# Design review: an antibody Fv against a protochlorophyllide reductase subunit B-like domain

Target sequence: MSDDSALAEANEIDEEVKFAADAAPYIERIPGFVRGVALKAMIAKAKEKGVTLIDGAFMDENNPMK

Starting Fv: VH: QVQLQESGPGLVKPSETLSLTCTVSGGSVSSDTSIWGWIRQPPGKGLEWIGSIDSSGTTNYNPSLKSRVTISVDTSKNQFSLKMNSMTAADTAVYYCARGEVVEDPDTGRLSFRSFAYWGQGTLVTVSS VL: QSALTQPPSVSGAPGQRVAISCTGSSALIESELGVHWYQQLPRTAPKLLIYGNSNRDSGVPDRFSGSQSGTSASLVITGLQPEDEADYFCQSYDDNIDGAVFGTGTKVTVL

Folding the sequences together gives this model.
């Protein structure tokens, strides 16, 4: 429920780079106060790597404030 | 280096709206690593966080003040602003703008939050008839 | 509202060690963003000393250190100097409100 809401908000940040459903738990763990800034940083990392779908493995590997 | 400067009236009448502006220099208010905040301090008392805004337009407000506070950004002037309605004598305080910064730890690659590392000098706002 | 409680005052002679506690709920003290500490000299803006529990900000003397354990965070000043006489605030983030919470403040007096 809240995972779906956080994922939906995350997927409004960038027009090209999106987060997969299995990324939602990682997004939820990011403290809300910094979540927007942290997600933009993850999107920037994805773009550097030519990735357009950020999945749970990407989130885990790129260490978004565990 | 990033510098912050508050501007606005020093005197506000009861029930009126406070409007303060923070001018950012040496950096951009649109910074994707920054969270822009307002904090106040009644004379001789402690610090109270009012609210914040980031580059995505996400705002967070102190629940005790949320009903009468609006924080906004003007990218063309490189400023962010505070409006607070229905001022009372209890709102008399020094008002600070501040910048929180998310940084990447060069050793671990993890993101960390420096919190409010940059502050304006503060501006005293007195609420009096 | 969540609260971070500090002693109202602490004091020490020059060269001594003082510690300032910051206590609160586990949500505040064990925050993923950490506990932060500020020094406020008279009539000046707060200055960040410690962020993320224990990271010393640039230019802060190494006699200032921070730590967090259990439901408490602490700022320690060793080798106390006259210029350390100031107010000190801890600060954390409350995930329930997505917002910052400042501690009640501690006045450090150098005897």
């Amino acid at each position: 429920m809240s995972d779906d809401s956080a994922l939906a908000e995350a997927n409004e940040i960038d027009e090209e780079v999106k987060f997969a459903a299995d990324a939602a738990p990682y997004i939820e763990r990011i403290p809300g106060f910094v979540r927007g800034v942290a997600l933009k940083a993850m999107i920037a990392k994805a773009k550097e790597k030519g990735v357009t779908l950020i999945d749970g493995a990407f989130m885990d590997e790129n260490n978004p404030m565990k | 280096q990033v510098q912050l400067q508050e501007s606005g009236p020093g005197l506000v009448k009861p029930s009126e709206t406070l409007s303060l502006t923070c001018t950012v220099s040496g950096g951009s208010v649109s910074s994707d690593t920054s969270i822009w905040g307002w904090i106040r301090q009644p004379p001789g008392k402690g610090l109270e966080w009012i609210g914040s805004i980031d580059s995505s337009g996400t705002t967070n407000y102190n629940p005790s003040l949320k009903s009468r506070v609006t924080i906004s950004v003007d990218t063309s002037k490189n400023q962010f602003s505070l409006k607070m309605n229905s001022m009372t004598a209890a709102d008399t305080a020094v008002y600070y703008c501040a910048r929180g910064e998310v940084v990447e730890d060069p050793d671990t690659g993890r993101l960390s939050f420096r919190s409010f590392a940059y502050w304006g000098q503060g501006t005293l706002v007195t609420v009096s008839s | 509202q969540s609260a971070l409680t500090q002693p109202p005052s602490v004091s020490g002679a020059p060269g001594q060690r003082v510690a300032i506690s910051c206590t609160g709920s586990s949500a505040l003290i064990e925050s993923e963003l950490g506990v932060h500490w500020y020094q406020q000299l008279p009539r000046t803006a707060p200055k960040l000393l410690i962020y993320g529990n224990s990271n010393r900000d640039s230019g802060v003397p190494d006699r200032f250190s921070g730590s967090q354990s259990g439901t408490s965070a602490s700022l320690v000043i060793t080798g106390l100097q006259p210029e350390d006489e100031a107010d000190y605030f801890c600060q954390s983030y409350d995930d329930n409100i997505d917002g910052a919470v400042f501690g009640t403040g501690t006045k450090v007096t150098v005897l």

The target was a gammaproteobacterial protein containing a light-independent protochlorophyllide reductase subunit B-like C-terminal domain. The site comprised Pro31, a helical stretch bearing hydrophobic Phe33, Val34 and Val37 followed by Lys40 and Lys45, and the nearby C-terminal tail. All structures and effects on binding were computed, so they are plausible estimates rather than measurements.

Binder residues are marked VH or VL and numbered sequentially along each chain; unmarked residues are the target's. Each trial started from the parent sequence, the best design so far, which changed only where replacements are described as kept.

## Trial 1: VH I35Q+E104L

VH Ile35 lay against Phe33, Val34 and Val37, and VH Glu104 formed a salt bridge with Lys45. Predicted affinity was lower with the replacements. The glutamine hydrogen-bonded to the Phe33 backbone but left Val34, while the leucine traded the salt bridge for contact with Ala41. Either added polarity on a hydrophobic patch or the lost charge pair could have been responsible.

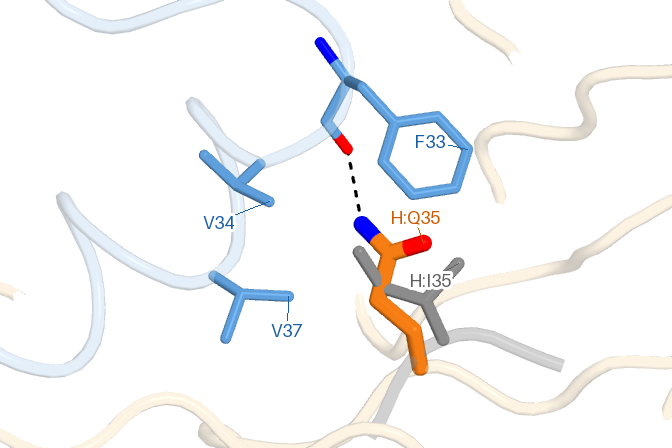
VH I35Q beside Phe33, Val34 and Val37, with the old side chain gray, the new one orange and target residues blue. Only one of the repeated predictions is pictured each time, with dashes for its possible hydrogen bonds; a bond that most other predictions lack is treated as absent in the text.

## Trial 2: VH S52I+G109L

VH Ser52 touched Phe33, and VH Gly109 grazed Lys45 and Asn63. Computed binding was essentially unchanged. The isoleucine stayed on Phe33, and the leucine's backbone hydrogen-bonded to Lys45. VH Ile35, VH Trp49 and VH Phe113 lost Phe33, perhaps cancelling any gain.

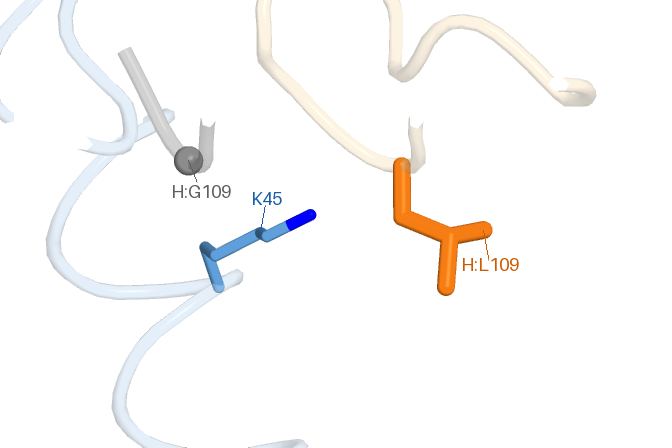
VH G109L near Lys45, with the old binder laid onto the new pose.

## Trial 3: VH D32Q + VL Y93M

VH Asp32 in CDR-H1 made a salt bridge with Lys40, and VL Tyr93 in CDR-L3 rested on Phe33. The pair was predicted to improve binding and was kept. The glutamine hydrogen-bonded to Lys40, as VH Ser56 now did, and the methionine retained Phe33. Neutral partners apparently sufficed for the lysine, and a flexible side chain may have fitted the aromatic ring better.

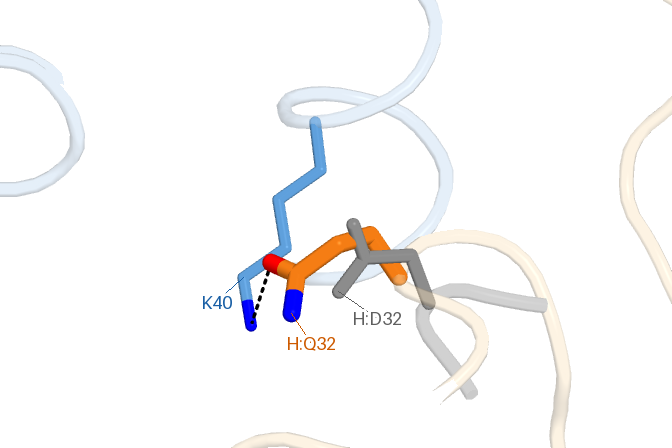
VH D32Q beside Lys40.

## Trial 4: VH S112V + VL L33M

VH Ser112 in CDR-H3 only brushed Pro64, while VL Leu33 in CDR-L1 covered Pro31 and Val34. Predicted affinity increased, and both replacements were kept. The valine remained peripheral, but the methionine added Pro64 and Met65, and VH Val102 also reached Pro64. Methionine's longer, unbranched side chain probably helped span helix and tail.

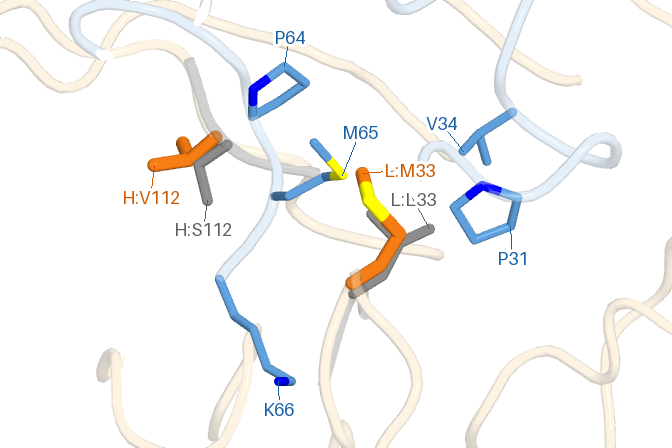
VL L33M and VH S112V with Pro31, Val34, Pro64 and Met65.

## Trial 5: VH S56D + VL G99N

VH Ser56 in CDR-H2 hydrogen-bonded to Lys40, and VL Gly99 in CDR-L3 sat at the edge of Phe33. Computed binding went down sharply. The aspartate formed a salt bridge with Lys40 and the asparagine stayed marginal, while contacts elsewhere with Phe33, Asn62 and Pro64 disappeared. The new charge pair apparently could not offset those losses.

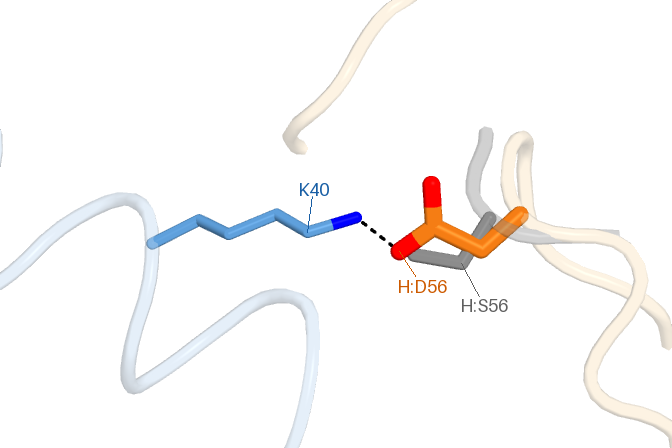
VH S56D beside Lys40.

## Trial 6: VH G109N+L111A

In CDR-H3, the VH Gly109 backbone bonded to Lys45. VH Leu111 nestled among Ala41, Met42, Lys45 and Pro64 and shared a backbone hydrogen bond with Asn62. The variant came out far behind in the prediction. The pose shifted, leaving the asparagine on Asn63 and the alanine on Met65. Alanine was probably too small to fill the space between helix and tail.

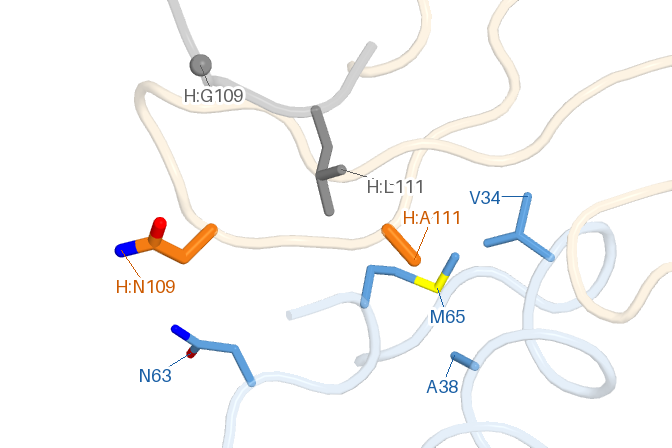
VH G109N+L111A with Val34, Ala38, Asn63 and Met65, the old binder overlaid on the new pose.

## Trial 7: VH S56Y+F113M

These replacements removed the VH Ser56 hydroxyl from Lys40 and the VH Phe113 ring, in CDR-H3, from Val34. Predicted affinity was much lower. The tyrosine lay against Ile13 and Lys40 without the hydrogen bond; the methionine kept Val34, but other CDR-H3 contacts with Lys45 and Pro64 lapsed. Both the bond and the ring may have mattered.

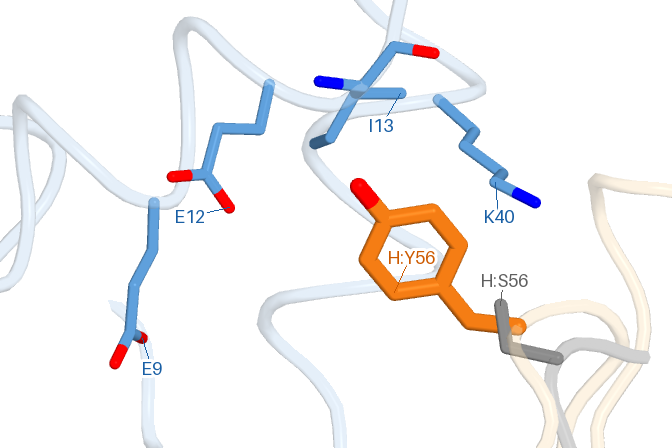
VH S56Y with Glu9, Glu12, Ile13 and Lys40.

## Trial 8: VH I35Y+D54Y

VH Ile35 spanned Phe33, Val34 and Val37, whereas VH Asp54 in CDR-H2 scarcely reached Val37. The change was predicted to impair binding. VH Tyr35 held only Val37, and although VH Tyr54 met Phe33, VH Trp49, VH Ser52 and VH Asn60 lost it. A ring at VH position 35 may have crowded this pocket.

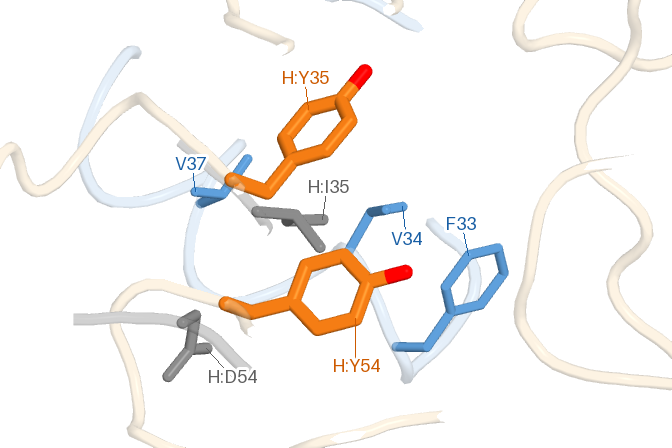
VH I35Y+D54Y with Phe33, Val34 and Val37.

## Trial 9: VH Q32K+S56F

VH Gln32 leaned on Lys40, to which VH Ser56 was hydrogen-bonded. Predicted affinity decreased steeply. The new lysine left Lys40, plausibly through charge repulsion, and the phenylalanine touched it but could not hydrogen-bond. VH Arg110 also lost its bonds to the Asp60 and Glu61 backbones.

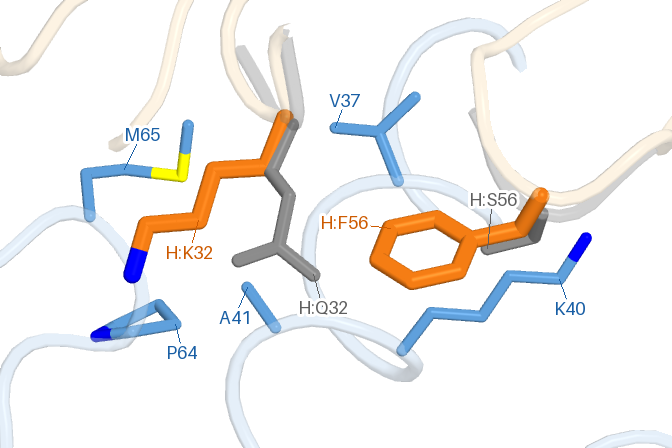
VH Q32K+S56F with Val37, Lys40 and Ala41, the old binder overlaid on the new pose.

## Trial 10: VH F113L + VL E30Q

VH Phe113 rested on Val34, and VL Glu30 in CDR-L1 skimmed Lys66. This pair came out well behind the parent sequence in the prediction. The leucine hardly reached Val34, the glutamine had no stable contact, and backbone bonds to Asn62 and Lys66 vanished elsewhere. The ring may have braced the neighbouring loops against the tail.

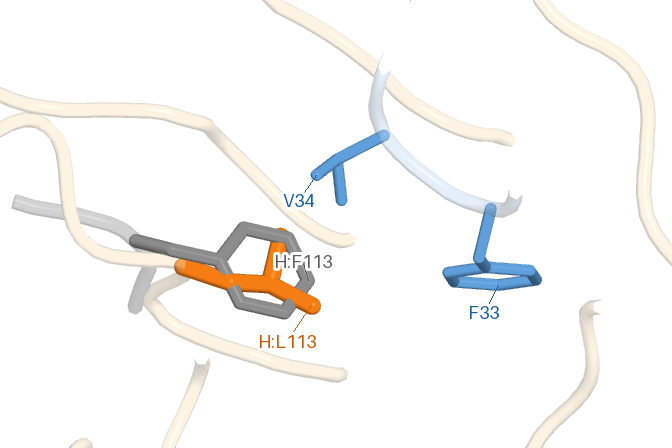
VH F113L with Phe33 and Val34, the old binder overlaid on the new pose.

## Trial 11: VH Q32D + VL M33L

VH Gln32 touched Lys40, and VL Met33 linked Pro31 and Val34 with Pro64 and Met65. With both starting residues restored, computed binding went down. The aspartate regained its salt bridge, but the leucine fell short of Pro64 and Met65, suggesting that tail contact was worth more than the charge pair.

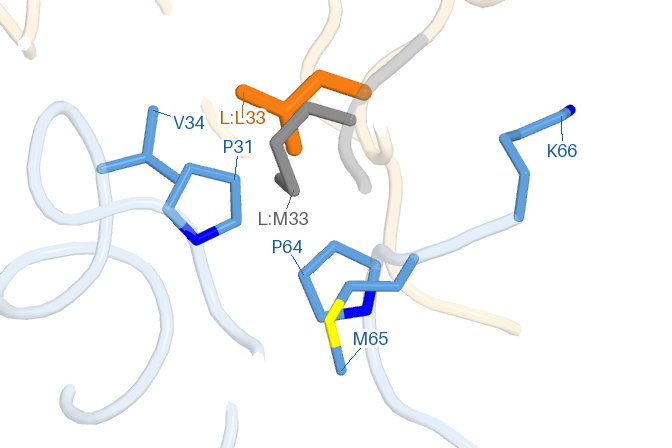
VL M33L with Pro31, Val34, Pro64 and Met65.

## Trial 12: VH L111Y + VL D95F

VH Leu111 sat between helix and tail, while VL Asp95 in CDR-L3 touched Pro31 and hydrogen-bonded to the Gly32 backbone. The replacements were predicted to impair binding severely. In a shifted pose, the tyrosine gained Val34 and Ala38 but gave up Met42, Lys45 and Asn62; the phenylalanine kept only Pro31. Excess bulk and lost hydrogen bonds were both likely costs.

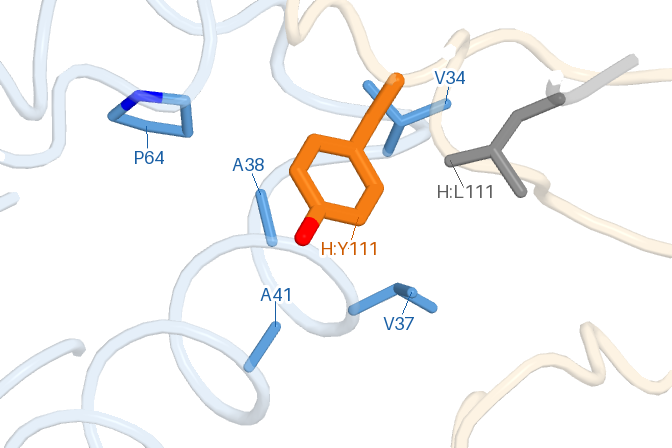
VH L111Y with Val34, Ala38, Ala41 and Pro64, the old binder overlaid on the new pose.

## Trial 13: VH T33W+S34N

In CDR-H1, VH Thr33 contacted Ala41 and VH Ser34 grazed Val37. Predicted affinity was far lower. The tryptophan covered Val37 and Ala41 and the asparagine remained peripheral, but the pose moved, separating VH Ile35 from Val34 and breaking the VH Ser55 bond to Lys40. The indole was probably too large here.

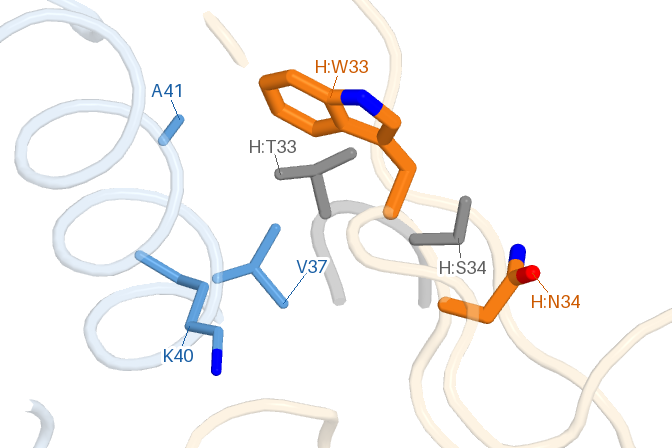
VH T33W+S34N with Val37, Lys40 and Ala41.

## Trial 14: VH S56F+R110F

VH Ser56 bonded to Lys40, and VH Arg110 in CDR-H3 to the backbones of Asp60, Glu61 and Asn63. Computed binding dropped a long way. VH Phe56 lay on Gly36 and Lys40, and VH Phe110 on Asn63 and Lys66. Nonpolar contact seemingly could not substitute for the hydrogen bonds, which arginine is well suited to donate to backbone carbonyls.

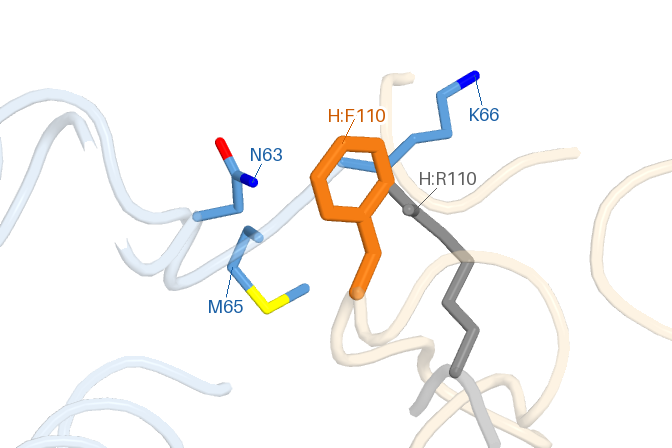
VH R110F with Asn63, Met65 and Lys66, the old binder overlaid on the new pose.

## Trial 15: VH D54Y+F113W

VH Asp54 lay at the fringe of Val37, and VH Phe113 sat on Val34. The variant came out ahead in the prediction, and both replacements were kept. The tyrosine covered Val37 and hydrogen-bonded to the Phe33 backbone, the tryptophan retained Val34, and VH Phe116 gained Phe33, although some Lys40 contacts went. The contrast with trial 8 suggested that VH Tyr54 needed VH Ile35 beside it, or that the tryptophan supplied the gain.

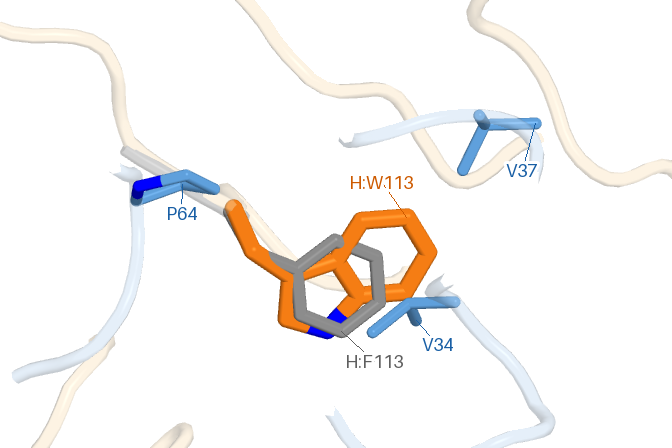
VH F113W with Val34, Val37 and Pro64.

## Trial 16: VH D105L + VL M33L

VH Asp105 in CDR-H3 had no lasting target contact, while VL Met33 spanned helix and tail. Predicted affinity decreased. VH Leu105 found no partner either, and VL Leu33 again missed Pro64 and Met65. Together with trial 11, this pointed to methionine's reach, though neither trial isolated it.

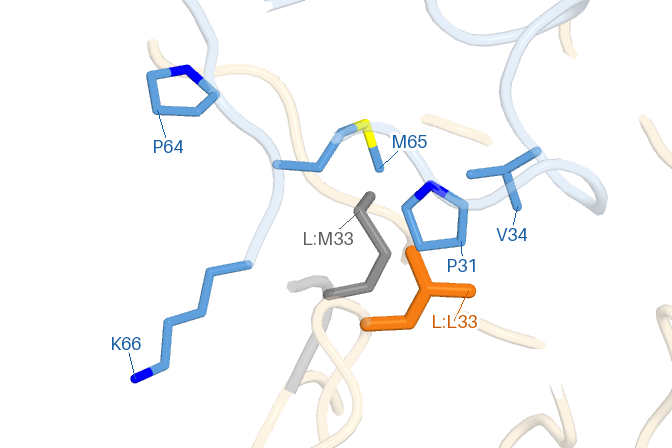
VL M33L beside Pro31, Val34, Pro64 and Met65.

## Trial 17: VH E104L + VL M93Y

VH Glu104 paired with Lys45 near the like-charged Glu48, and VL Met93 now touched Pro31, Phe33 and Val34. Computed binding went down markedly. The leucine met Lys45 without a salt bridge, and the tyrosine held only Phe33. Any relief of repulsion from Glu48 was apparently outweighed.

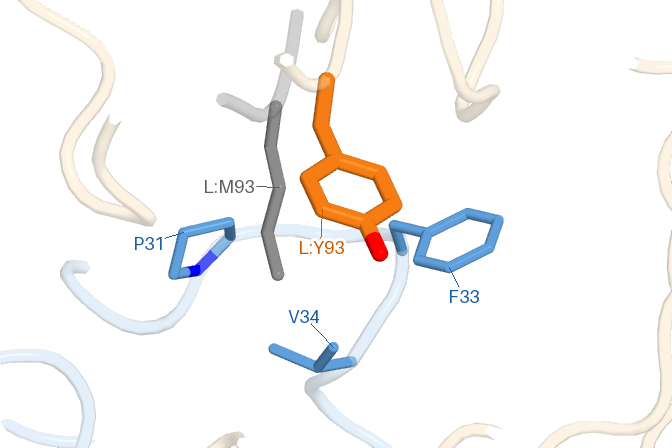
VL M93Y with Pro31, Phe33 and Val34.

## The final design

The best design came from trial 15 and carried VH D32Q+D54Y+S112V+F113W and VL L33M+Y93M. Its predicted affinity was far higher than the starting Fv's, and its interface was modelled with confidence.

Final Fv: VH: QVQLQESGPGLVKPSETLSLTCTVSGGSVSSQTSIWGWIRQPPGKGLEWIGSIYSSGTTNYNPSLKSRVTISVDTSKNQFSLKMNSMTAADTAVYYCARGEVVEDPDTGRLVWRSFAYWGQGTLVTVSS VL: QSALTQPPSVSGAPGQRVAISCTGSSALIESEMGVHWYQQLPRTAPKLLIYGNSNRDSGVPDRFSGSQSGTSASLVITGLQPEDEADYFCQSMDDNIDGAVFGTGTKVTVL

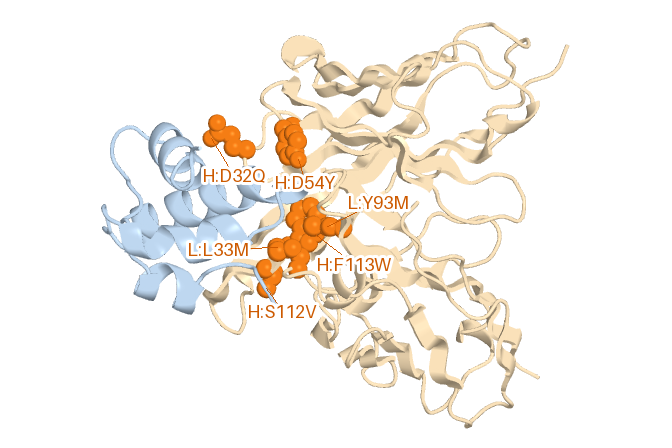
The final complex, with the target pale blue, the binder pale orange and side chains that differ from the start as orange spheres.

## What this target wants from a binder

Because replacements came in pairs, single-position preferences remain inferences. The predictions favored a binder that held the hydrophobic helix face and the tail together. Around Phe33, Val34 and Val37, that meant isoleucine at VH 35, tyrosine at VH 54 together with a large aromatic at VH 113, and flexible methionine at VL 93. For the tail, they favored methionine at VL 33, leucine at VH 111 and arginine at VH 110 to bond with the backbone. The lysines were best served by serine at VH 56 near Lys40 and glutamate at VH 104 opposite Lys45.

The predictions disfavored bulky rings at VH 33, 35, 56, 110 and 111, smaller residues at VH 111 and 113, and added charges around Lys40. A new salt bridge there did not pay when hydrophobic and tail contacts were lost with it.